Target, a YCII-related domain protein from Actinomycetes: MKYLLIMHMDPALWESLAAERQQEVFDGHDTFQEVIRESGEMVVTKALDFPVNTVTVKVRNGAVETAQGPYVPHESFLCGYYVVDVPSKERAVELAALIPDAKLTAVEVREVIHEAGAVV

Starting binder, a nanobody (VHH), numbered sequentially along its chain: QVQLQESGGGLVAAGGSLRLSCAASGNFDPRDPMGWYRQAPGKERELVASINFGGGTFYADSVKGRFTISRDNAKNTVYLAMASLKPEDTAVYYCAASSEEGWAAQYGYIKNPDYWGQGTQVTVSS

The two are predicted to dock like this:
């Protein structure tokens, strides 16, 4: 079963951290990736750009409309995700708890119920 | 090949301000993070501030609130505005860039710089 492990970041919280604490987050991601690579559970990870660089696209009456920023503005934002292939939701939750962001903000665990596209 | 050209160093009195700039040229990827390291006499080179394409920043604790990094993505140029300068800020300042990806880059951190400028001297007199 595949699960999306969704990381969120609060910019104010992040900027309040001492540099050593921020470096622990970077190192914790490296360590986590080693764990899931060695276990064979890692599928992919993506880090995303900041929400200020988001373009929101709508189509209304056949017209394309664009706006700067996210569709739903919030004090925290989706900063990235992991996809893991695991035997159970319980295992996905265990893995999410190892991600450094779980100690600062939170990690959402959401099952992938449909998958399409080229294998890369 | 990527070339990094620094400018704006010099001598300034304590409490003063300077603004450094660094322009990237060659086959530089505009999305790569850029930043500033410094090396004081007898010390190791340390990361001072860095910024990614999206505006995510990282600062050493010693410069937070006094230094501001900014980036002009159209010119591939990074700036370091240094205010409230102290004698302890005296160092050679090096522009740096990295092609390395990872979660550190999401936060504007340069983990392992691939490219360095020649350095510019900043001297803060007491």
């Amino acid at each position: 079963m595949k699960y999306l492990l969704i990381m969120h970041m609060d910019p104010a919280l992040w900027e309040s951290l001492a540099a050593e604490r921020q470096q622990e987050v970077f190192d914790g991601h490296d360590t986590f990736q080693e764990v899931i690579r060695e276990s064979g559970e890692m599928v992919v990870t993506k880090a995303l750009d900041f929400p200020v660089n988001t373009v929101t696209v709508k189509v209304r009456n056949g017209a394309v409309e664009t706006a700067q920023g996210p569709y739903v503005p919030h004090e925290s934002f989706l900063c990235g995700y992991y996809v893991v292939d695991v035997p159970s939701k319980e295992r996905a939750v265990e893995l999410a708890a190892l991600i450094p962001d779980a100690k600062l903000t939170a990690v959402e665990v959401r099952e992938v119920i449909h998958e399409a596209g080229a294998v890369v | 090949q990527v070339q990094l050209q620094e400018s704006g160093g010099g001598l300034v009195a304590a409490g003063g301000s300077l603004r450094l700039s660094c322009a990237a040229s060659g086959n530089f990827d505009p999305r790569d993070p850029m930043g500033w390291y410094r090396q004081a006499p007898g010390k190791e080179r340390e990361l001072v501030a860095s910024i990614n394409f999206g505006g995510g920043t990282f600062y050493a604790d010693s410069v937070k609130g006094r230094f501001t990094i900014s980036r002009d993505n159209a010119k591939n140029t990074v700036y370091l505005a240094m205010a409230s300068l102290k004698p302890e800020d005296t160092a050679v300042y090096y522009c740096a860039a990295s092609s390395e990806e990872g979660w550190a880059a999401q936060y504007g951190y340069i983990k392992n710089p691939d490219y360095w400028g020649q350095g510019t001297q900043v001297t803060v007199s007491s």

The site spanned a helical face of the target, including W14, Q23, F26, H29 and D30, and adjoining strands carrying M7, T45 to L48 and C79 to Y82. The starting binder reached the strands with CDR3 residues W103 and Q106, while its F58, A104, Y107 and Y109 surrounded target F26. All structures and binding effects described here were computed, not measured at the bench. Each variant was compared with the parent, the best design at that point, and mutations are given in binder numbering.

G54->T + A104->Y ranked better than the starting design and became the parent. In CDR3, A104 had touched only target F26, whereas Y104 lay against V25, F26, H29, C79 and D101 and hydrogen-bonded to D101. In CDR2, G54 had made a backbone hydrogen bond to target N53, and T54 merely grazed D49. Filling the space around position 104 was a plausible source of the gain, but the two mutations were not separated.

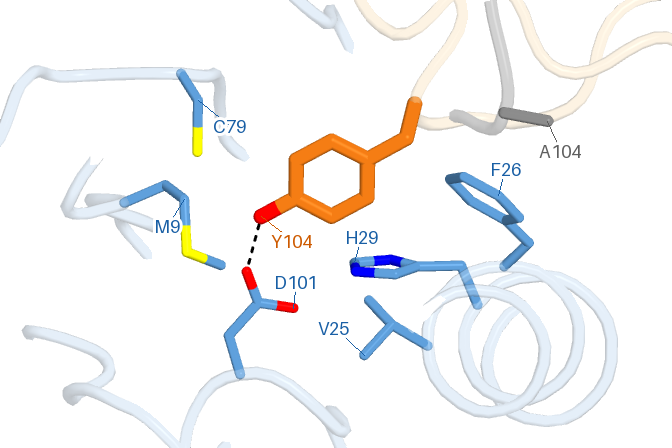
A104->Y near target V25, F26, H29 and D101, with the old side chain in gray, the new one in orange and target residues in blue. Dashes in these pictures mark polar contacts in a single prediction; some don't hold up in repeat predictions, and the text doesn't count them.

F58->W was predicted to stabilize the complex and was carried forward. F58, in CDR2, had rested on target A19 and F26. Tryptophan kept both contacts, reached Q23 and hydrogen-bonded to Q22. Its larger ring and NH donor appeared to suit this partly polar helix surface.

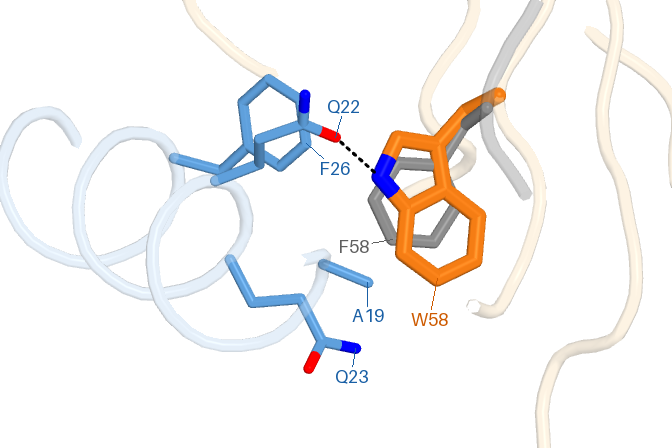
F58->W with target A19, Q22, Q23 and F26.

With Y104->E, the modelled interface deteriorated. Glutamate retained only the contact with target F26 and lost the hydrogen bond to D101. It also placed a negative charge near target D30, so repulsion may have added to the loss of packing.

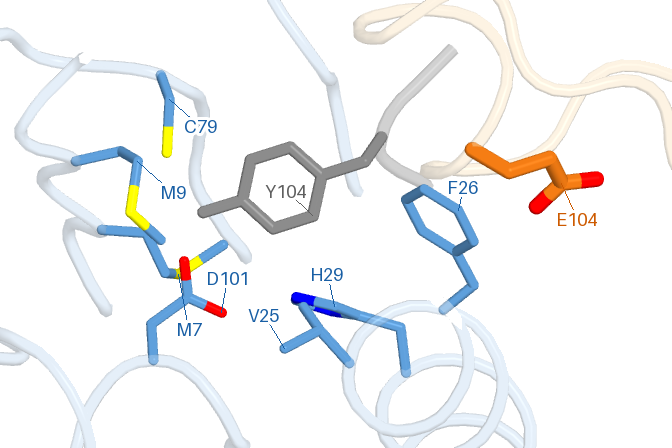
Y104->E with target V25, F26, H29, C79 and D101.

Y107->K ranked far worse than the parent. The CDR3 tyrosine had sat among target W14, F26 and F50, and lysine reached only the first two. Binder Q106 also lost its contact with F50 and its hydrogen bonds to the backbone of target L48 and C79. A charge was probably costly in this aromatic cluster, and the disturbance seemed to spread along the loop.

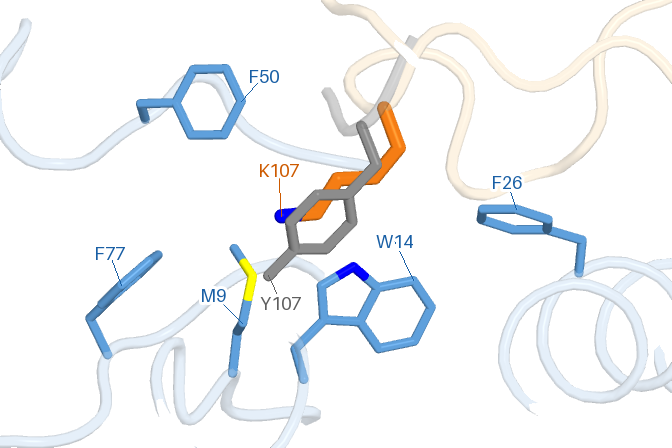
Y107->K with target W14, F26 and F50.

Y109->L left the ranking essentially unchanged, and the parent was kept. Leucine preserved this CDR3 position's packing against target Q23 and F26 but could not form the tyrosine's hydrogen bond to Q23. Nearby, binder W58 and Y107 lost contact with F26, while Y104 and Y107 gained target M9 and Y107 gained F77. The hydrogen bond was apparently dispensable, or these shifts offset its loss.

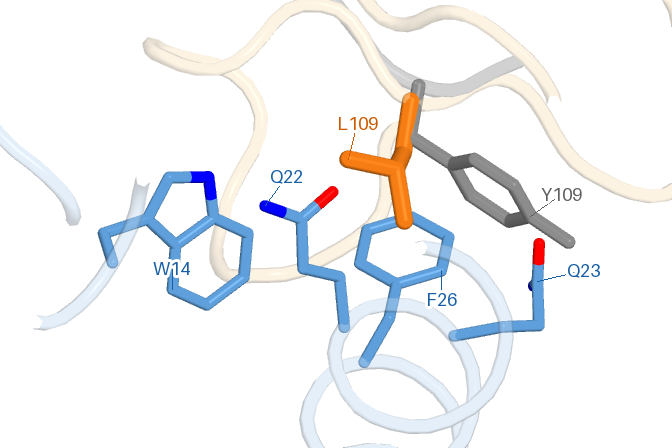
Y109->L with target Q22, Q23 and F26.

Y104->Q + Y109->K was predicted to bind far worse. The pair removed two rings bordering target F26, together with their hydrogen bonds to D101 and Q23. The variant could not be placed reliably on the target, so its new contacts were unknown and neither mutation could be singled out.

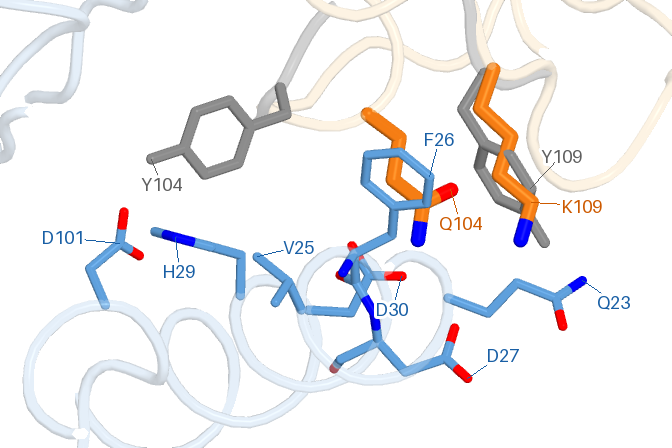
Y104->Q + Y109->K laid onto the parent's pose, with target Q23, F26, D30 and D101.

Y107->L was level with the parent by the score and was not adopted. Like tyrosine, leucine contacted target W14, F26 and F50. Binder Q106 lost its hydrogen bond to the C79 backbone, and Y104 gained a contact with target M9. Set beside the lysine result, this suggested that position 107 needed hydrophobic bulk but not necessarily a ring.

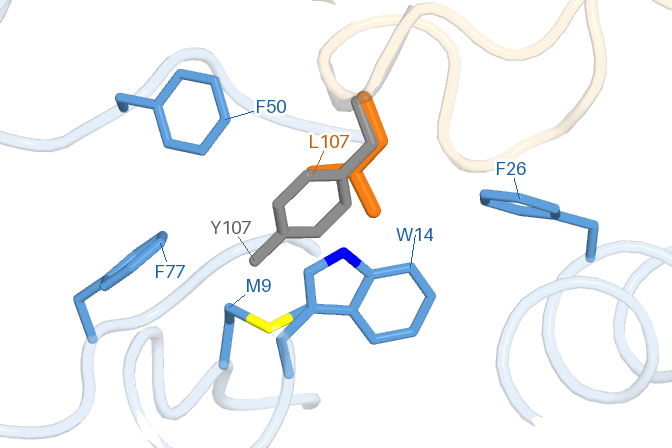
Y107->L with target M9, W14, F26 and F50.

W103->L was predicted to destabilize the complex. The tryptophan had lain between target H29 and the strands, contacting M7, T45, K46, A47, C79, G80 and Y82 and hydrogen-bonding to T45. Leucine kept M7, H29, A47 and Y82 but lost the rest. Hydrophobicity alone seemed insufficient in a pocket that accommodated the whole indole.

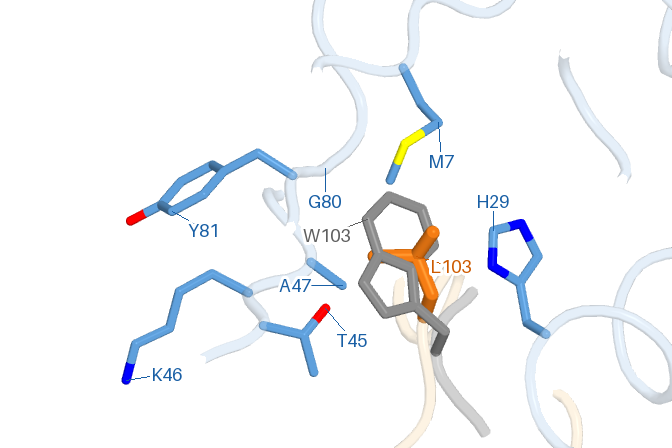
W103->L with target M7, H29, T45, K46, A47 and G80.

Y104->T was inferior by the score. Threonine touched only target F26, as the original alanine had, giving up V25, H29, C79 and D101. A new hydrogen bond from binder framework residue K64 to the target L17 backbone did not make up the difference. Because this uncharged residue also fell short, the tyrosine's size and reach probably mattered in their own right.

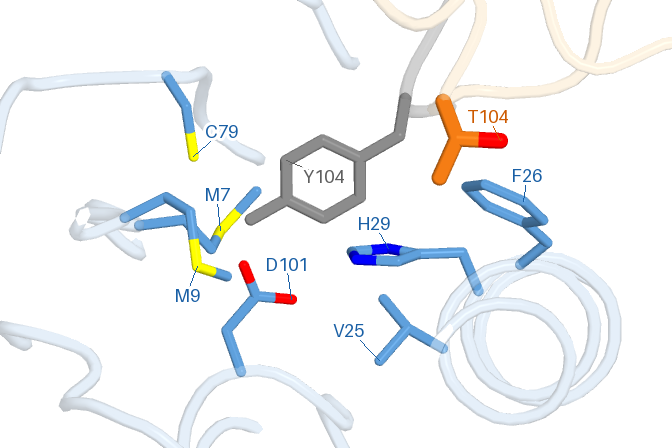
Y104->T with target V25, F26, H29, C79 and D101.

The modelled interface also deteriorated with W58->Y. Tyrosine stayed against target F26 and hydrogen-bonded to Q23, but lost the contact with A19 and the hydrogen bond to Q22. With phenylalanine also ranking below tryptophan, the position appeared to reward the larger ring system more than just any hydrogen bond donor.

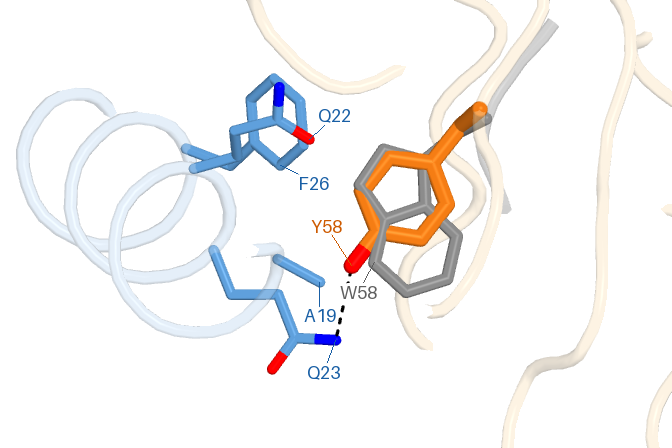
W58->Y with target A19, Q22, Q23 and F26.

Y107->L + K111->Y ranked far worse. L107 again contacted target W14, F26 and F50, now adding M9, and binder Q106 again lost its bond to the C79 backbone. In CDR3, K111 had formed a salt bridge with target D30, which Y111 replaced with packing and an uncharged hydrogen bond. Since Y107->L alone had been neutral, loss of the charge pair was the likelier cause, although K111->Y was not examined by itself.

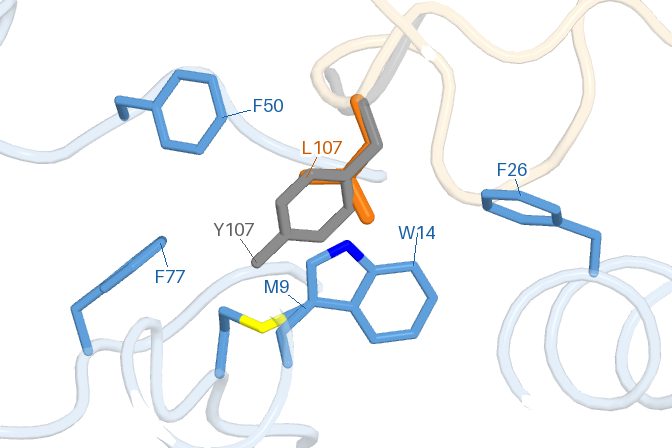
Y107->L with target M9, W14, F26 and F50.

Q106->L was predicted to bind worse than the parent. Glutamine had touched target F50 and hydrogen-bonded to the backbone of strand residues L48 and C79. Leucine lay against D49, F50 and F77 but made neither bond. The added packing apparently did not repay the lost polar contacts in this parent.

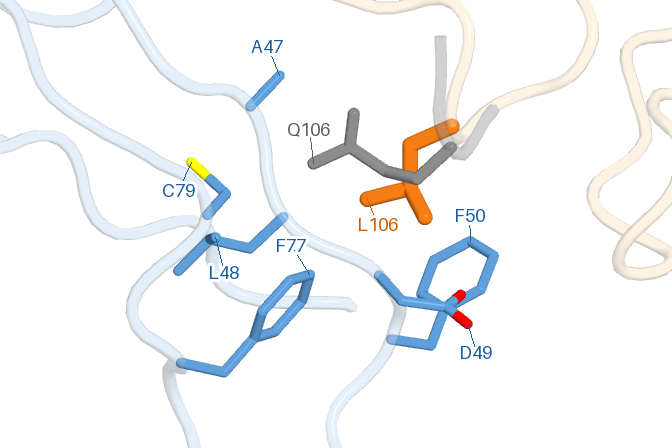
Q106->L with target L48, D49, F50, F77 and C79.

Y107->G was far inferior by the score. Glycine left no side chain to occupy the space among target W14, F26 and F50, and the prediction did not settle on a trustworthy binding mode. An empty cluster and a more flexible CDR3 were both possible reasons.

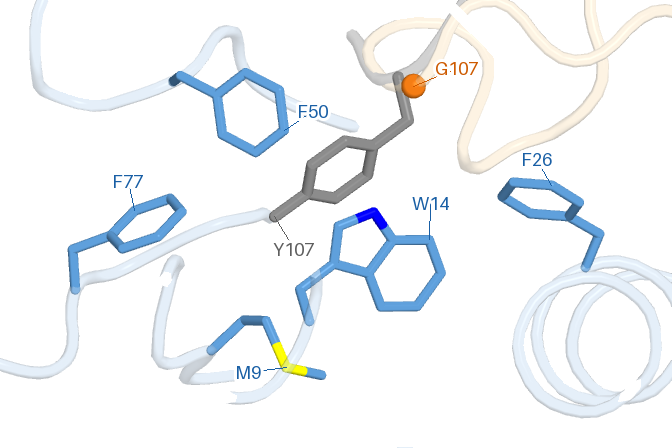
Y107->G with target W14, F26 and F50.

Y109->H ranked far better and became the new parent. Histidine kept the contact with target F26, left Q23 and hydrogen-bonded instead to D30, already the partner of binder K111. Binder W58 also gained packing against target Q22. Tyrosine and leucine had performed alike without bonding to D30, so a compact ring able to donate a hydrogen bond to that carboxylate was a likely source of the gain.

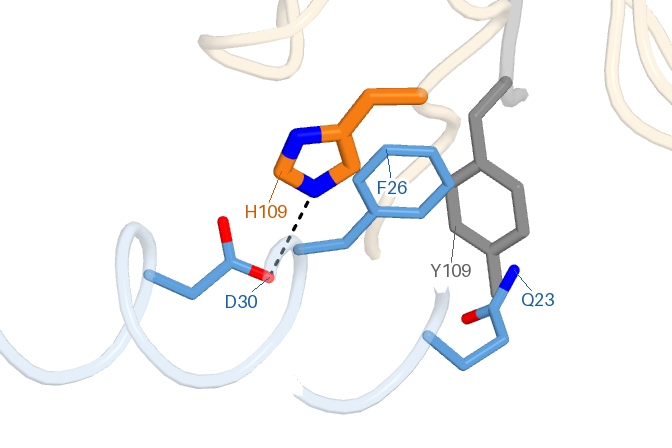
Y109->H with target Q23, F26 and D30.

Q106->L, introduced into the H109 parent, produced no clear change in ranking and was not retained. As before, it traded hydrogen bonds to the target L48 and C79 backbone for packing against D49 and F77, while keeping F50. The contacts did not explain why the same trade was tolerated here and penalized earlier.

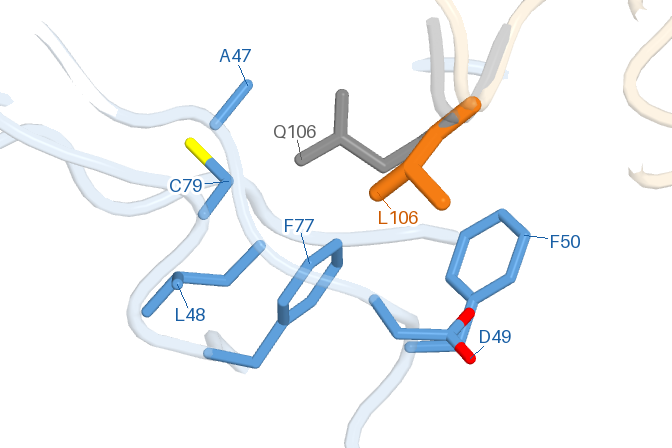
Q106->L with target L48, D49, F50, F77 and C79.

The best design carried G54->T + F58->W + A104->Y + Y109->H. It ranked far better than the starting binder, and its interface was predicted with confidence.

Final binder: QVQLQESGGGLVAAGGSLRLSCAASGNFDPRDPMGWYRQAPGKERELVASINFTGGTWYADSVKGRFTISRDNAKNTVYLAMASLKPEDTAVYYCAASSEEGWYAQYGHIKNPDYWGQGTQVTVSS

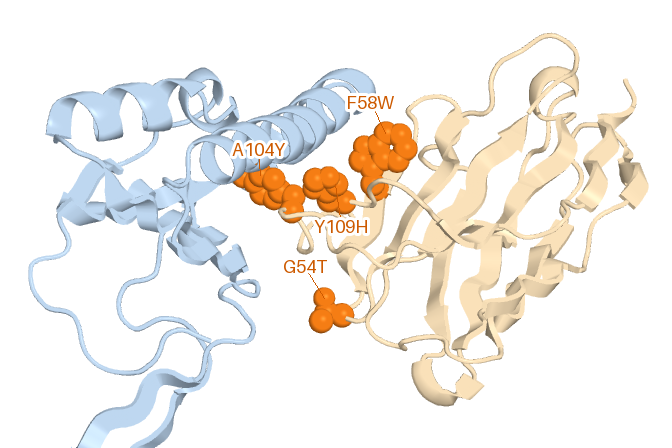
The final complex, with the target in pale blue, the binder in pale orange and side chains that differ from the start as orange spheres.

Overall, the predictions favored large aromatic residues at three binder positions: tryptophan at 103 between target H29 and the strands, tyrosine at 104 reaching from F26 to D101, and tryptophan at 58 along the A19 to F26 helix surface. Position 107 called for hydrophobic bulk among target W14, F26 and F50, with tyrosine and leucine about equal. Target D30 was best met by histidine at 109 and, on less direct evidence, lysine at 111. Glutamine at 106, bonding to the strand backbone, was the safer choice, though its advantage depended on the parent, and the contribution of T54 remained unresolved. The predictions argued against smaller side chains at 58, 103 and 104, an acidic residue at 104 near target D30, lysine or glycine at 107, and probably giving up the salt bridge at 111.